# Substitutions in a minibinder against a Lentzea lamin tail domain-containing protein

The target was a lamin tail domain-containing protein from Lentzea, possibly just one domain of it.

Target sequence: MTSSILLACLTAVMISAPAPGSSPIRVNEMAAGTTGFIELTNTGNAAVDIGGWVIRSCRNGRTTPLATFPLGTELPANAFFLVVGRDFTGTAERLLFAESIDPSGATLRNANGARIDGVGFTDNSPCREGTPSEQCAYSSLGRDSLSRDTDDNATDFTCQLTTPDQVNEMAPSSRRHLTET

Starting minibinder, 93 residues: MSIEIEEYELPIDIPNPDPTSRELADAAARALAAVGVDVPPDPWMMLDADPAAGRYLLRIVLDDGAIADVRIRRSIEDGRPVFTASIRITRPR

Folding the sequences together gives this model.
């Protein structure tokens, strides 16, 4: 008589659940100045209510409000939302105005003030996640084409060609979705 | 219930022959005000810009849920830019 032992408990699929207070909304791309923008994207599969959410700039070791989303604003799955400087030109399906995009970086907070995402360029930046990102002089700063977020700005952001209201062009470097049997 | 549609066409003043997105949005808000439609403060919008053709479309969701589509067209008259706004208000129910 042979007994088979099933290891079903050892073959569980590990799917990263969102952390408490997290959201699929990402700061996906930014370019500084009066012609610049901060781009949000929704990496999830359902629309998110972003009403009352705030983008904040990160100058001098503190944050200040840059833009607040009107109540009732939704961001559909895989859609983009731009917050743009006063001299911005171009097409955007979802657009809010600021005066100028501060070059110091950005953080996104939900309606309750909880941090959702951010990018900073110095060790002291209140907008930094993990190691600071490089800063771009002549292009935009953006995530890869999958808008991945490892909570490490230096890993997640690179200087790249500006793609407002579009998927970023930088190819993903690697991705781990593991199923162990 | 029926969908109600209002349409207007009027000249608008935009001094810059190649307007920024802010200048277009401000002109659209002035055009809407001229036909009795108030734009909420700091609205978000859709903007489709074709500056080579001198054609712009702004779509603004109003406080009552109506959709304001403002088509701005640049033409040249006597060597000067002239802008016209075509407005379509679509009201649900």
């Amino acid at each position: 008589m042979t007994s088979s032992i099933l290891l079903a408990c050892l073959t569980a699929v590990m799917i990263s659940a969102p952390a408490p207070g997290s959201s699929p909304i990402r700061v996906n791309e930014m370019a500084a100045g009066t012609t610049g923008f901060i781009e949000l994207t929704n990496t999830g599969n359902a629309a998110v209510d972003i009403g009352g959410w705030v983008i904040r700039s990160c100058r001098n070791g503190r944050t200040t409000p840059l833009a607040t989303f009107p109540l009732g604003t939704e961001l559909p799955a895989n859609a983009f939302f731009l917050v743009v400087g006063r001299d911005f030109t171009g097409t955007a399906e979802r657009l809010l105005f600021a005066e100028s995009i501060d070059p110091s970086g950005a953080t996104l907070r939900n309606a309750n003030g909880a941090r959702i995402d951010g990018v900073g360029f110095t060790d002291n930046s209140p907008c930094r996640e993990g190691t600071p990102s490089e800063q771009c002089a002549y292009s935009s700063l953006g995530r890869d084409s999958l808008s991945r977020d490892t909570d490490d700005n230096a890993t997640d952001f690179t200087c790249q060609l500006t793609t407002p209201d579009q998927v970023n062009e930088m190819a993903p470097s690697s991705r781990r979705h593991l199923t162990e049997t | 219930m029926s969908i109600e549609i209002e349409e207007y066409e009027l000249p608008i003043d935009i001094p810059n022959p190649d307007p920024t997105s802010r200048e277009l949005a401000d002109a659209a808000a002035r055009a809407l005000a001229a036909v009795g439609v108030d734009v909420p403060p700091d609205p978000w919008m859709m903007l489709d810009a074709d500056p080579a053709a001198g054609r712009y479309l702004l779509r603004i969701v109003l406080d009552d849920g109506a959709i304001a589509d403002v088509r701005i067209r640049r033409s040249i008259e006597d060597g000067r830019p002239v802008f016209t706004a075509s407005i379509r208000i679509t009201r649900p129910r």

All structures and binding effects described here were computed rather than measured, so however plausible, they remain predictions.

## Strand 2, helix 1 and nearby loops

When M to L at position 45 was introduced, the prediction was much looser binding than for the starting design. M45, in the binder's strand 2, had formed a backbone hydrogen bond with target L95 and rested its side chain on target F97. The shorter, branched leucine may have reached F97 less well, but the design had no reliable bound structure in which to check that.

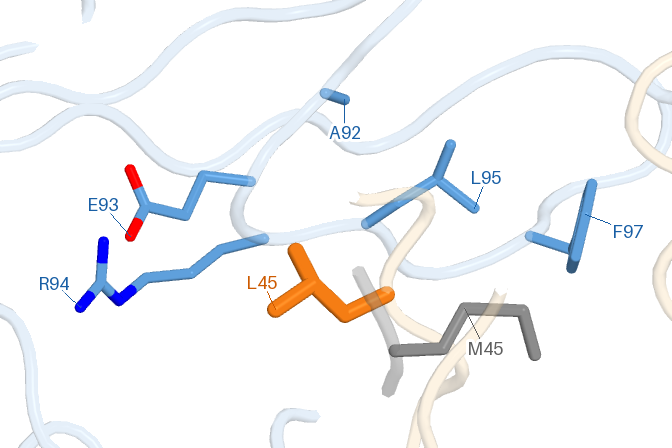
M to L at position 45, overlaid on the earlier pose near target L95 and F97, with the old side chain gray, the new one orange and target residues blue. Here and below, any dashes link polar atoms that lie close in one sampled model; the text follows the consensus of the predictions, so the two can differ.

The next design combined T to N at position 20, S to A at position 21 and M to K at position 45, and modeling suggested that this greatly loosened binding. Binder T20 had hydrogen bonded to the backbone of target R86, while S21 had bonded to target F88 and lain against F88 and F97. Alanine lacks serine's hydroxyl, and lysine brought a charge to a hydrophobic contact. Either could have hurt, but without a credible complex the three effects could not be separated.

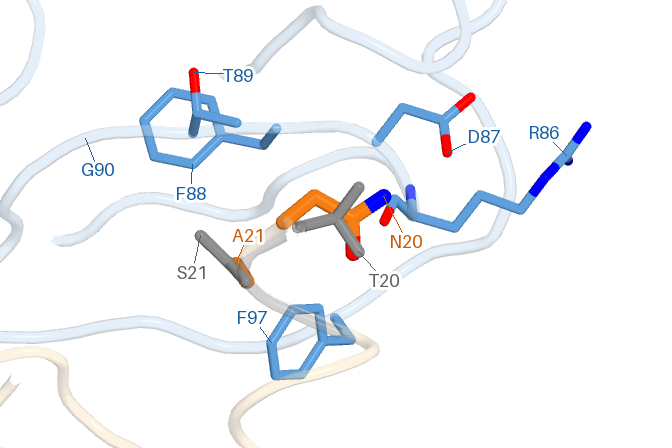
T to N at position 20 and S to A at position 21, overlaid on the earlier pose near target R86, D87, F88 and F97.

With P to N at position 43, the predicted interaction lost a great deal of strength against the starting design. This binder loop residue had only grazed target L95 and L96, so direct contacts explained little, and the variant's placement was uncertain. Proline restricts the backbone, and it may have held the loop in shape just ahead of strand 2.

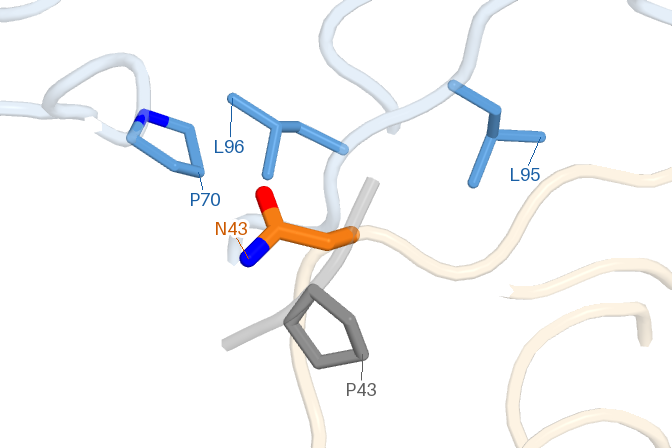
P to N at position 43, overlaid on the earlier pose beside target P70, L95 and L96.

After R to V at position 22, D to H at position 42 and L to I at position 47, the expected affinity was far lower. Binder R22 had lain across target R86 and F97, a reach valine probably could not match. Binder L47 had contacted target L95 and paired its backbone with A92, while D42 had made only glancing contacts. No dependable pose emerged, and no single substitution could be blamed.

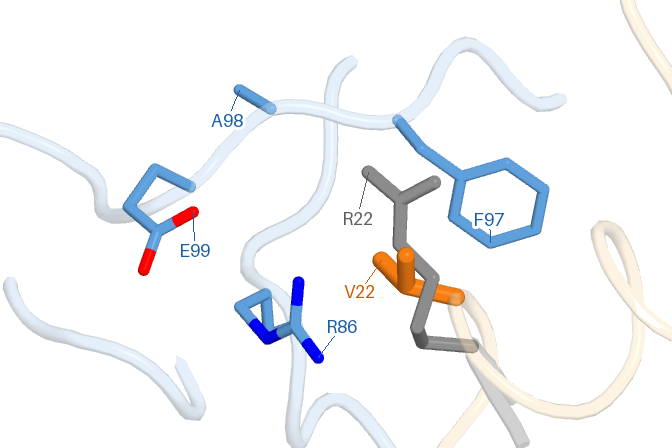
R to V at position 22, shown with target R86, F97, A98 and E99.

For V to Q at position 37, the computed call was that binding went down. V37 sat in a binder loop without any lasting target contact, and the variant could not be placed with confidence. The contacts gave no explanation, although a polar glutamine might have disturbed the binder's own packing.

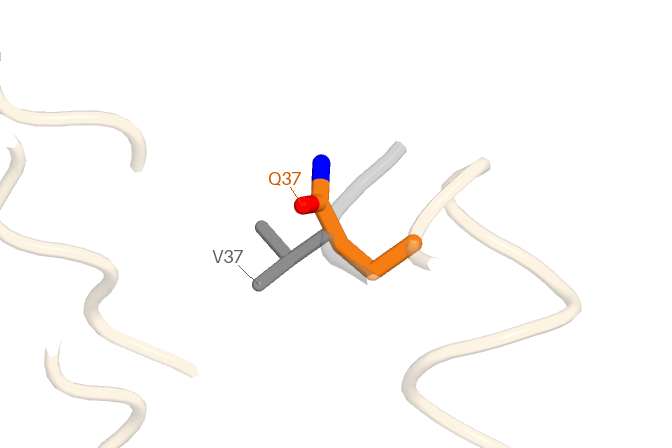
V to Q at position 37, with no target residue near enough to draw.

## Strand 2 opposite target T91 and E93

Once A to V at position 49 was made, the predicted interaction was badly undermined. Binder A49 had hydrogen bonded through its backbone to target T91. Valine has the same backbone groups, so that contact alone did not account for the loss, and there was no trustworthy complex to examine.

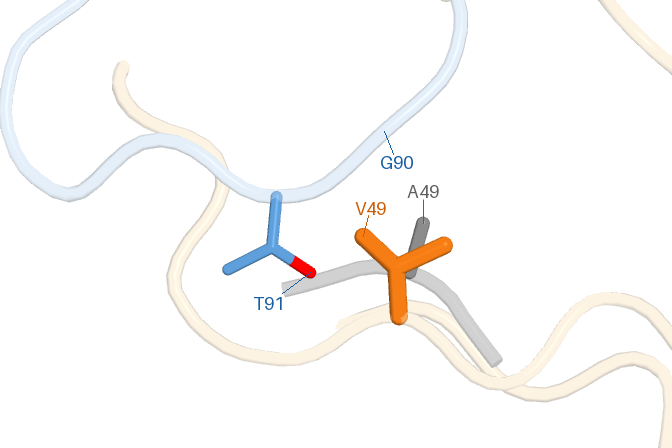
A to V at position 49, overlaid on the earlier pose beside target G90 and T91.

Introducing D to S at position 48 gave much looser modeled binding. Binder D48 had formed a hydrogen bond with target T91. Serine can also hydrogen bond, but it may have been too short to keep that contact or find a replacement. Its position on the target remained unresolved.

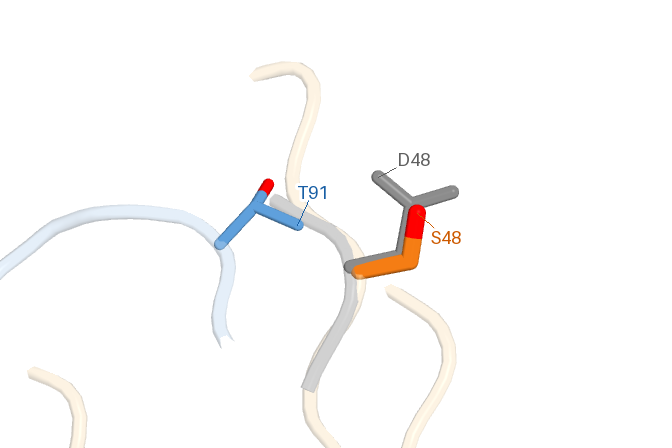
D to S at position 48, overlaid on the earlier pose next to target T91.

Modeling suggested that M to N at position 46 also loosened binding sharply. Binder M46 had leaned against target E93, whose side chain offers a short hydrocarbon stretch as well as a charge. Asparagine is shorter, more polar and less favorable in a strand, so it plausibly cost both packing and strand stability, though no convincing complex was available to confirm this.

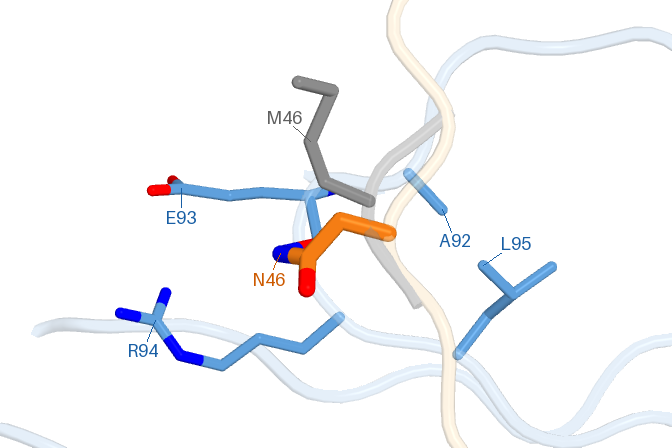
M to N at position 46, shown with target A92, E93, R94 and L95.

The design with L to N at position 47 lost much of its predicted strength. Binder L47 had made a backbone hydrogen bond with target A92 and a hydrophobic contact with L95. A polar amide would be a poor substitute for leucine there and might have unsettled the backbone pairing. The variant had no well-defined pose, and the starting sequence remained the best design so far.

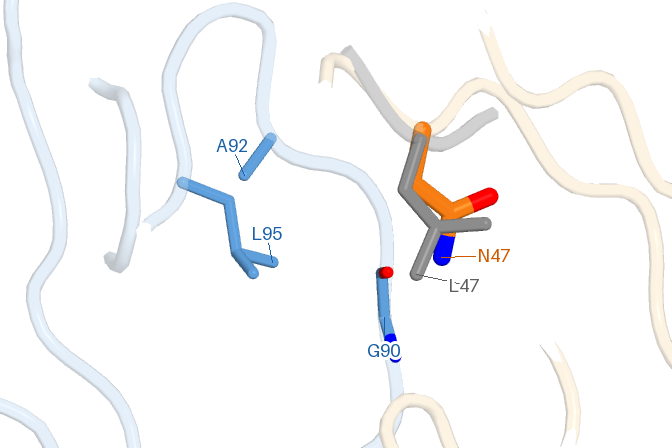
L to N at position 47, overlaid on the earlier pose near target G90, A92 and L95.

After D to R at position 48, the predicted affinity was much higher. The aspartate's hydrogen bond to target T91 gave way to an arginine that lay along T91 and formed a salt bridge with target E93. Replacing a negative charge with a long, positive side chain near that glutamate was the likely benefit. Elsewhere, binder T20 gained contact with target T89, while binder L47 lost its contact with target L95. This became the best design so far, and R48 was carried forward.

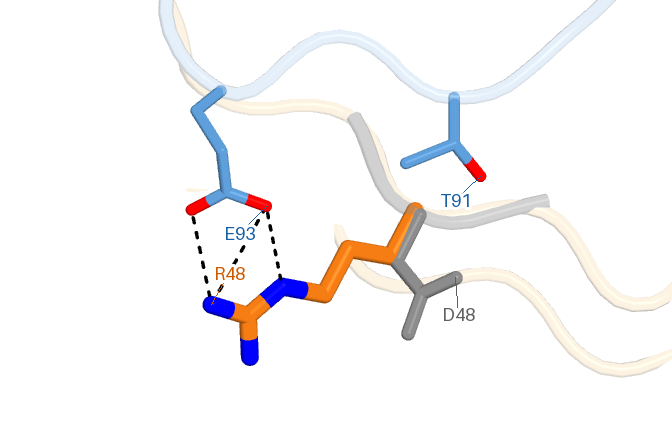
D to R at position 48, shown with target T91 and E93.

On that background, the call for A to F at position 49 was a steep drop in computed binding. The alanine had contributed a backbone hydrogen bond to target T91, and the phenylalanine design yielded no reliable complex. The ring was apparently not accommodated in this particular sequence, for reasons the contacts did not reveal.

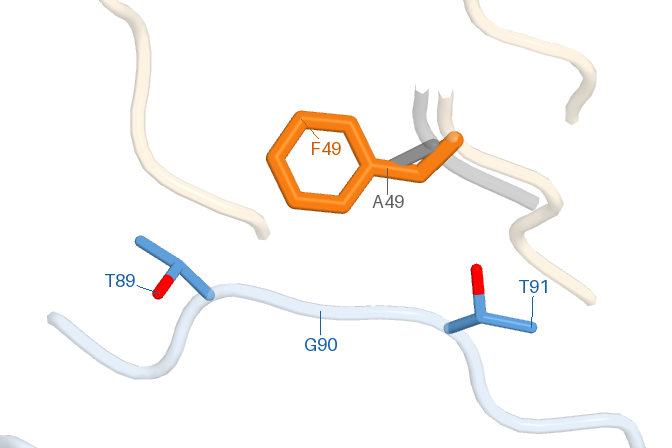
A to F at position 49, overlaid on the earlier pose near target T89, G90 and T91.

Once R to N at position 48 was made, the modeled interaction was weaker than in the best design so far. The binder's asparagine only brushed target T91, and the salt bridge to target E93 was gone. This supported the inference that length and positive charge mattered here, beyond simply removing the original acid, so R48 stayed.

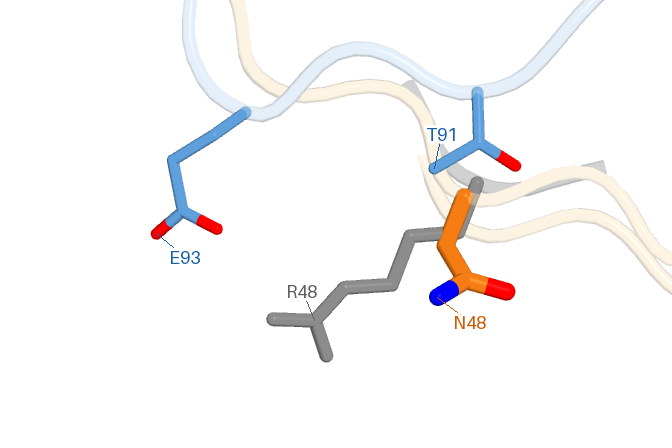
R to N at position 48, shown with target T91 and E93.

## The start of helix 1 and the loop into strand 2

When S to P at position 21, D to L at position 42 and S to T at position 75 were introduced together, predicted binding was much looser. Binder P21 touched target F88, G90, L95 and F97 but lost serine's hydrogen bonds to F88, as expected for a residue with neither a backbone NH nor a hydroxyl. Binder L42 made only faint contacts, and T75 made no stable ones.

The binder also shifted. It gained some hydrophobic contacts, but its T20, R22 and W44 lost their packing against target D87, R86 and P70 respectively, and its R48 came near the like charge of target R94. The lost hydrogen bonds were a reasonable suspect, although this design did not isolate them.

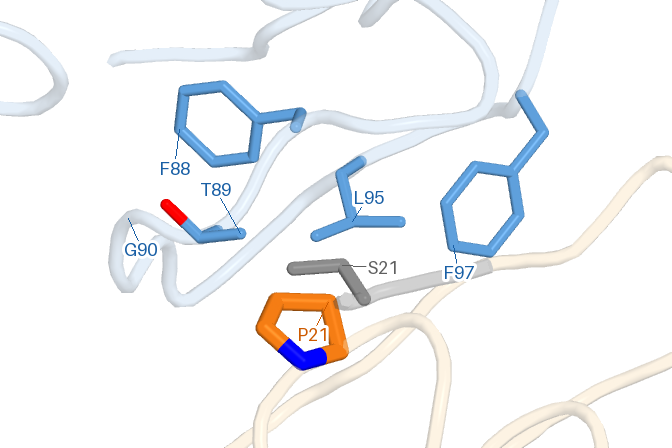
S to P at position 21, shown with target F88, T89, G90, L95 and F97.

The next design combined D to N at position 42, M to L at position 45 and A to F at position 49, and the modeled complex suggested tighter binding than for the best design so far. Where binder D42 had skimmed target P70 and L96, N42 hydrogen bonded to the backbone of target F97. An amide can donate such a bond, whereas a carboxylate cannot. Binder L45 kept its backbone bond and packing with target L95 but no longer touched F97. Binder F49 retained the backbone bond to target T91 and spread over T89, G90 and T91.

Binder S21 also gained a hydrogen bond to the backbone of target G90, and R22 a salt bridge with target E99, while R48 lost its packing against T91. All three substitutions were carried forward. L45 and F49 had each fared badly alone, so their effects evidently depended on context. N42 was never tested separately, and the credit belonged to the combination.

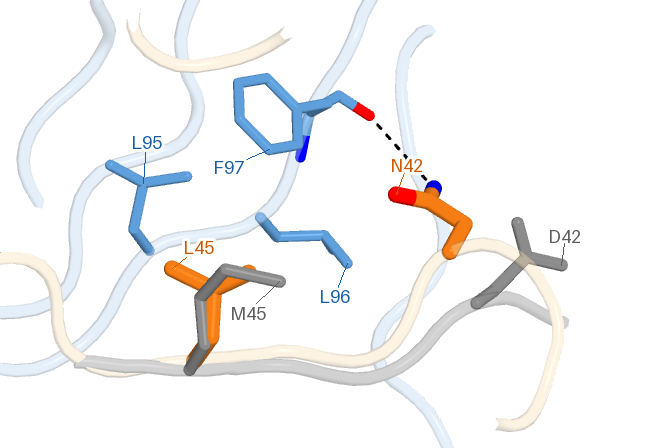
D to N at position 42 and M to L at position 45 near target L95, L96 and F97, with the old binder overlaid on the new pose.

## The periphery and the helix 1 contacts

With P to R at position 92, the predicted interaction lost considerable strength against the best design so far. P92, in the binder's strand 5 near the C-terminus, had no persistent target contact, and the variant gave no dependable pose. Nothing at the interface explained this result.

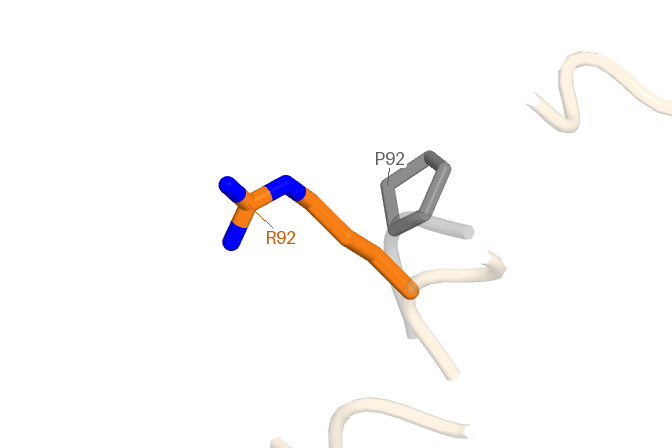
P to R at position 92, with no target residue close enough to show.

After V to A at position 35, the expected affinity was higher. Neither residue at this site in the binder's helix 1 held a contact with the target. Elsewhere, binder W44 gained packing against target L96 and binder L47 against target T91, while F49 lost its contacts with target T89 and G90 and its backbone bond to T91. Alanine is small and favors helices, so it may have let the binder settle differently, an indirect effect at most. A35 was kept in the new best design so far.

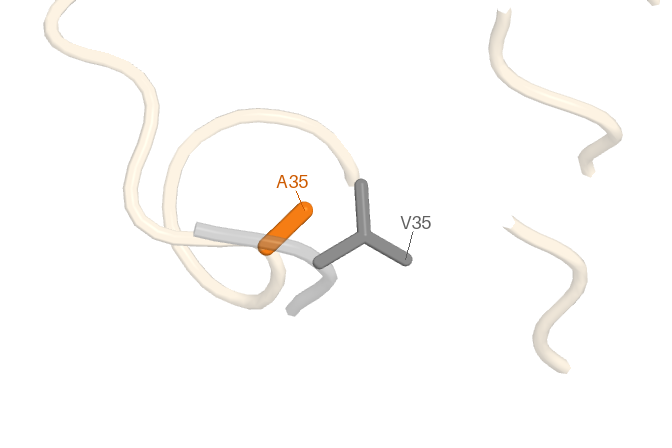
V to A at position 35, with no target residue within drawing range.

For R to K at position 22, L to V at position 45 and R to M at position 48, the computed call was that binding fell sharply. Binder R22 had lain against target R86 and F97, hydrogen bonded to the A98 backbone and formed a salt bridge with E99. Lysine kept the charge but lacked the flat guanidinium group and its multiple donors. Valine shortened the side chain facing target L95, and methionine could not form a salt bridge with target E93. Without a credible pose, the loss could not be assigned among them.

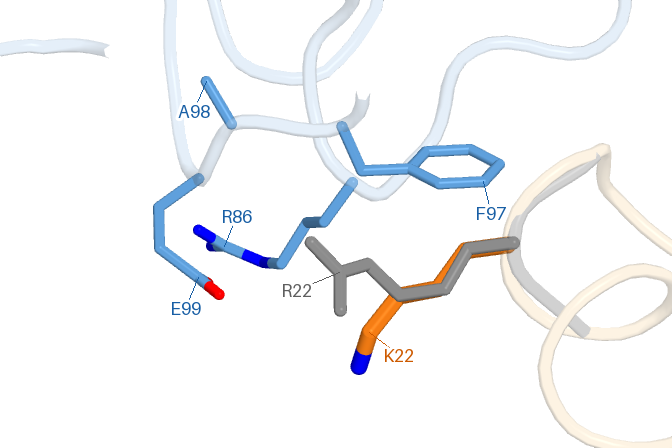
R to K at position 22, overlaid on the earlier pose near target R86, F97, A98 and E99.

Once S to P at position 21 was made on its own, the predicted interaction was weakened. The binder's proline rested against target F88, T89 and F97, but the hydrogen bonds to the F88 and G90 backbones disappeared. Binder T20 lost contact with target D87 and binder L47 with target T91, although F49 regained a T91 contact. As in the earlier proline design, packing apparently could not replace serine's hydrogen bonds, and S21 was retained.

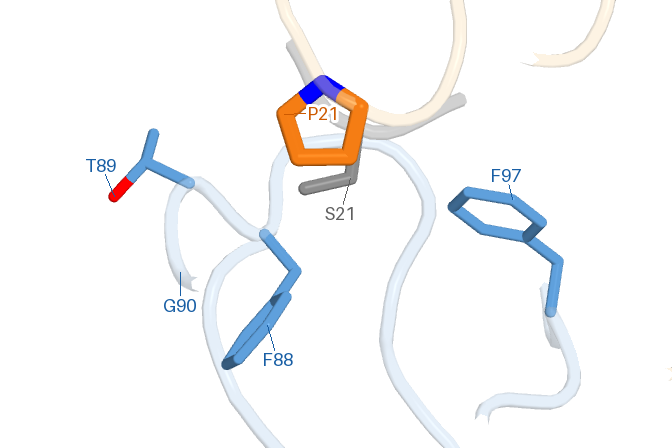
S to P at position 21, shown with target F88, T89, G90 and F97.

## The complex as a whole

The best design overall carried five substitutions: V to A at position 35, D to N at position 42, M to L at position 45, D to R at position 48 and A to F at position 49. It was predicted to bind far better than the starting design, with a confidently modeled interface.

Final sequence: MSIEIEEYELPIDIPNPDPTSRELADAAARALAAAGVDVPPNPWLMLRFDPAAGRYLLRIVLDDGAIADVRIRRSIEDGRPVFTASIRITRPR

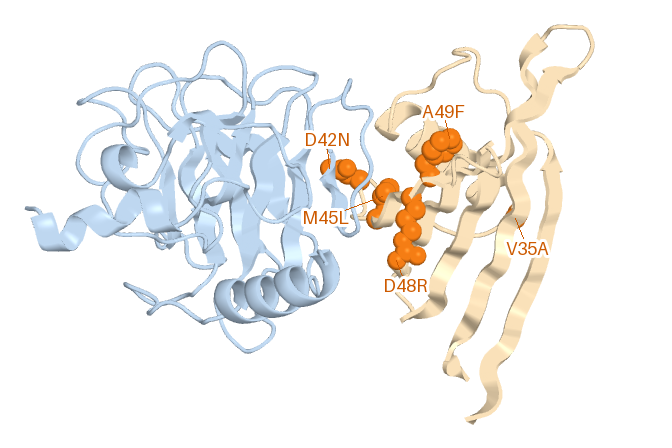
The whole final complex, with the target pale blue, the binder pale orange and side chains that differ from the start as orange spheres.

## What this target wants from a binder

The predictions favored a binder strand paired with the target's backbone, through binder L45 to target L95 and binder L47 to target A92. They favored hydrophobic side chains along it, with M46 against target E93 and L47 against target T91, and a long, positive R48 reaching E93. Just before the strand, the binder's large aromatic W44 covered target P70, T73, F81, R94 and L96, though it was never varied. The N42 amide bonded to the target's F97 backbone.

At the start of helix 1, the predictions favored a small hydrogen bond donor, binder S21, facing the backbones of target F88 and G90. Binder T20 rested on target D87 and T89, and binder R22 and A25 on target F97, with R22 also reaching A98 and E99. Arginine looked well suited there, although it was only replaced in combinations.

In the binder, the predictions argued against proline at 21, asparagine at 43, 46 or 47, and short or acidic residues at 48. They supported L45 and F49 only in the company of each other and N42. Positions outside the interface also mattered: A35 improved predicted binding, while Q37 and R92 reduced it.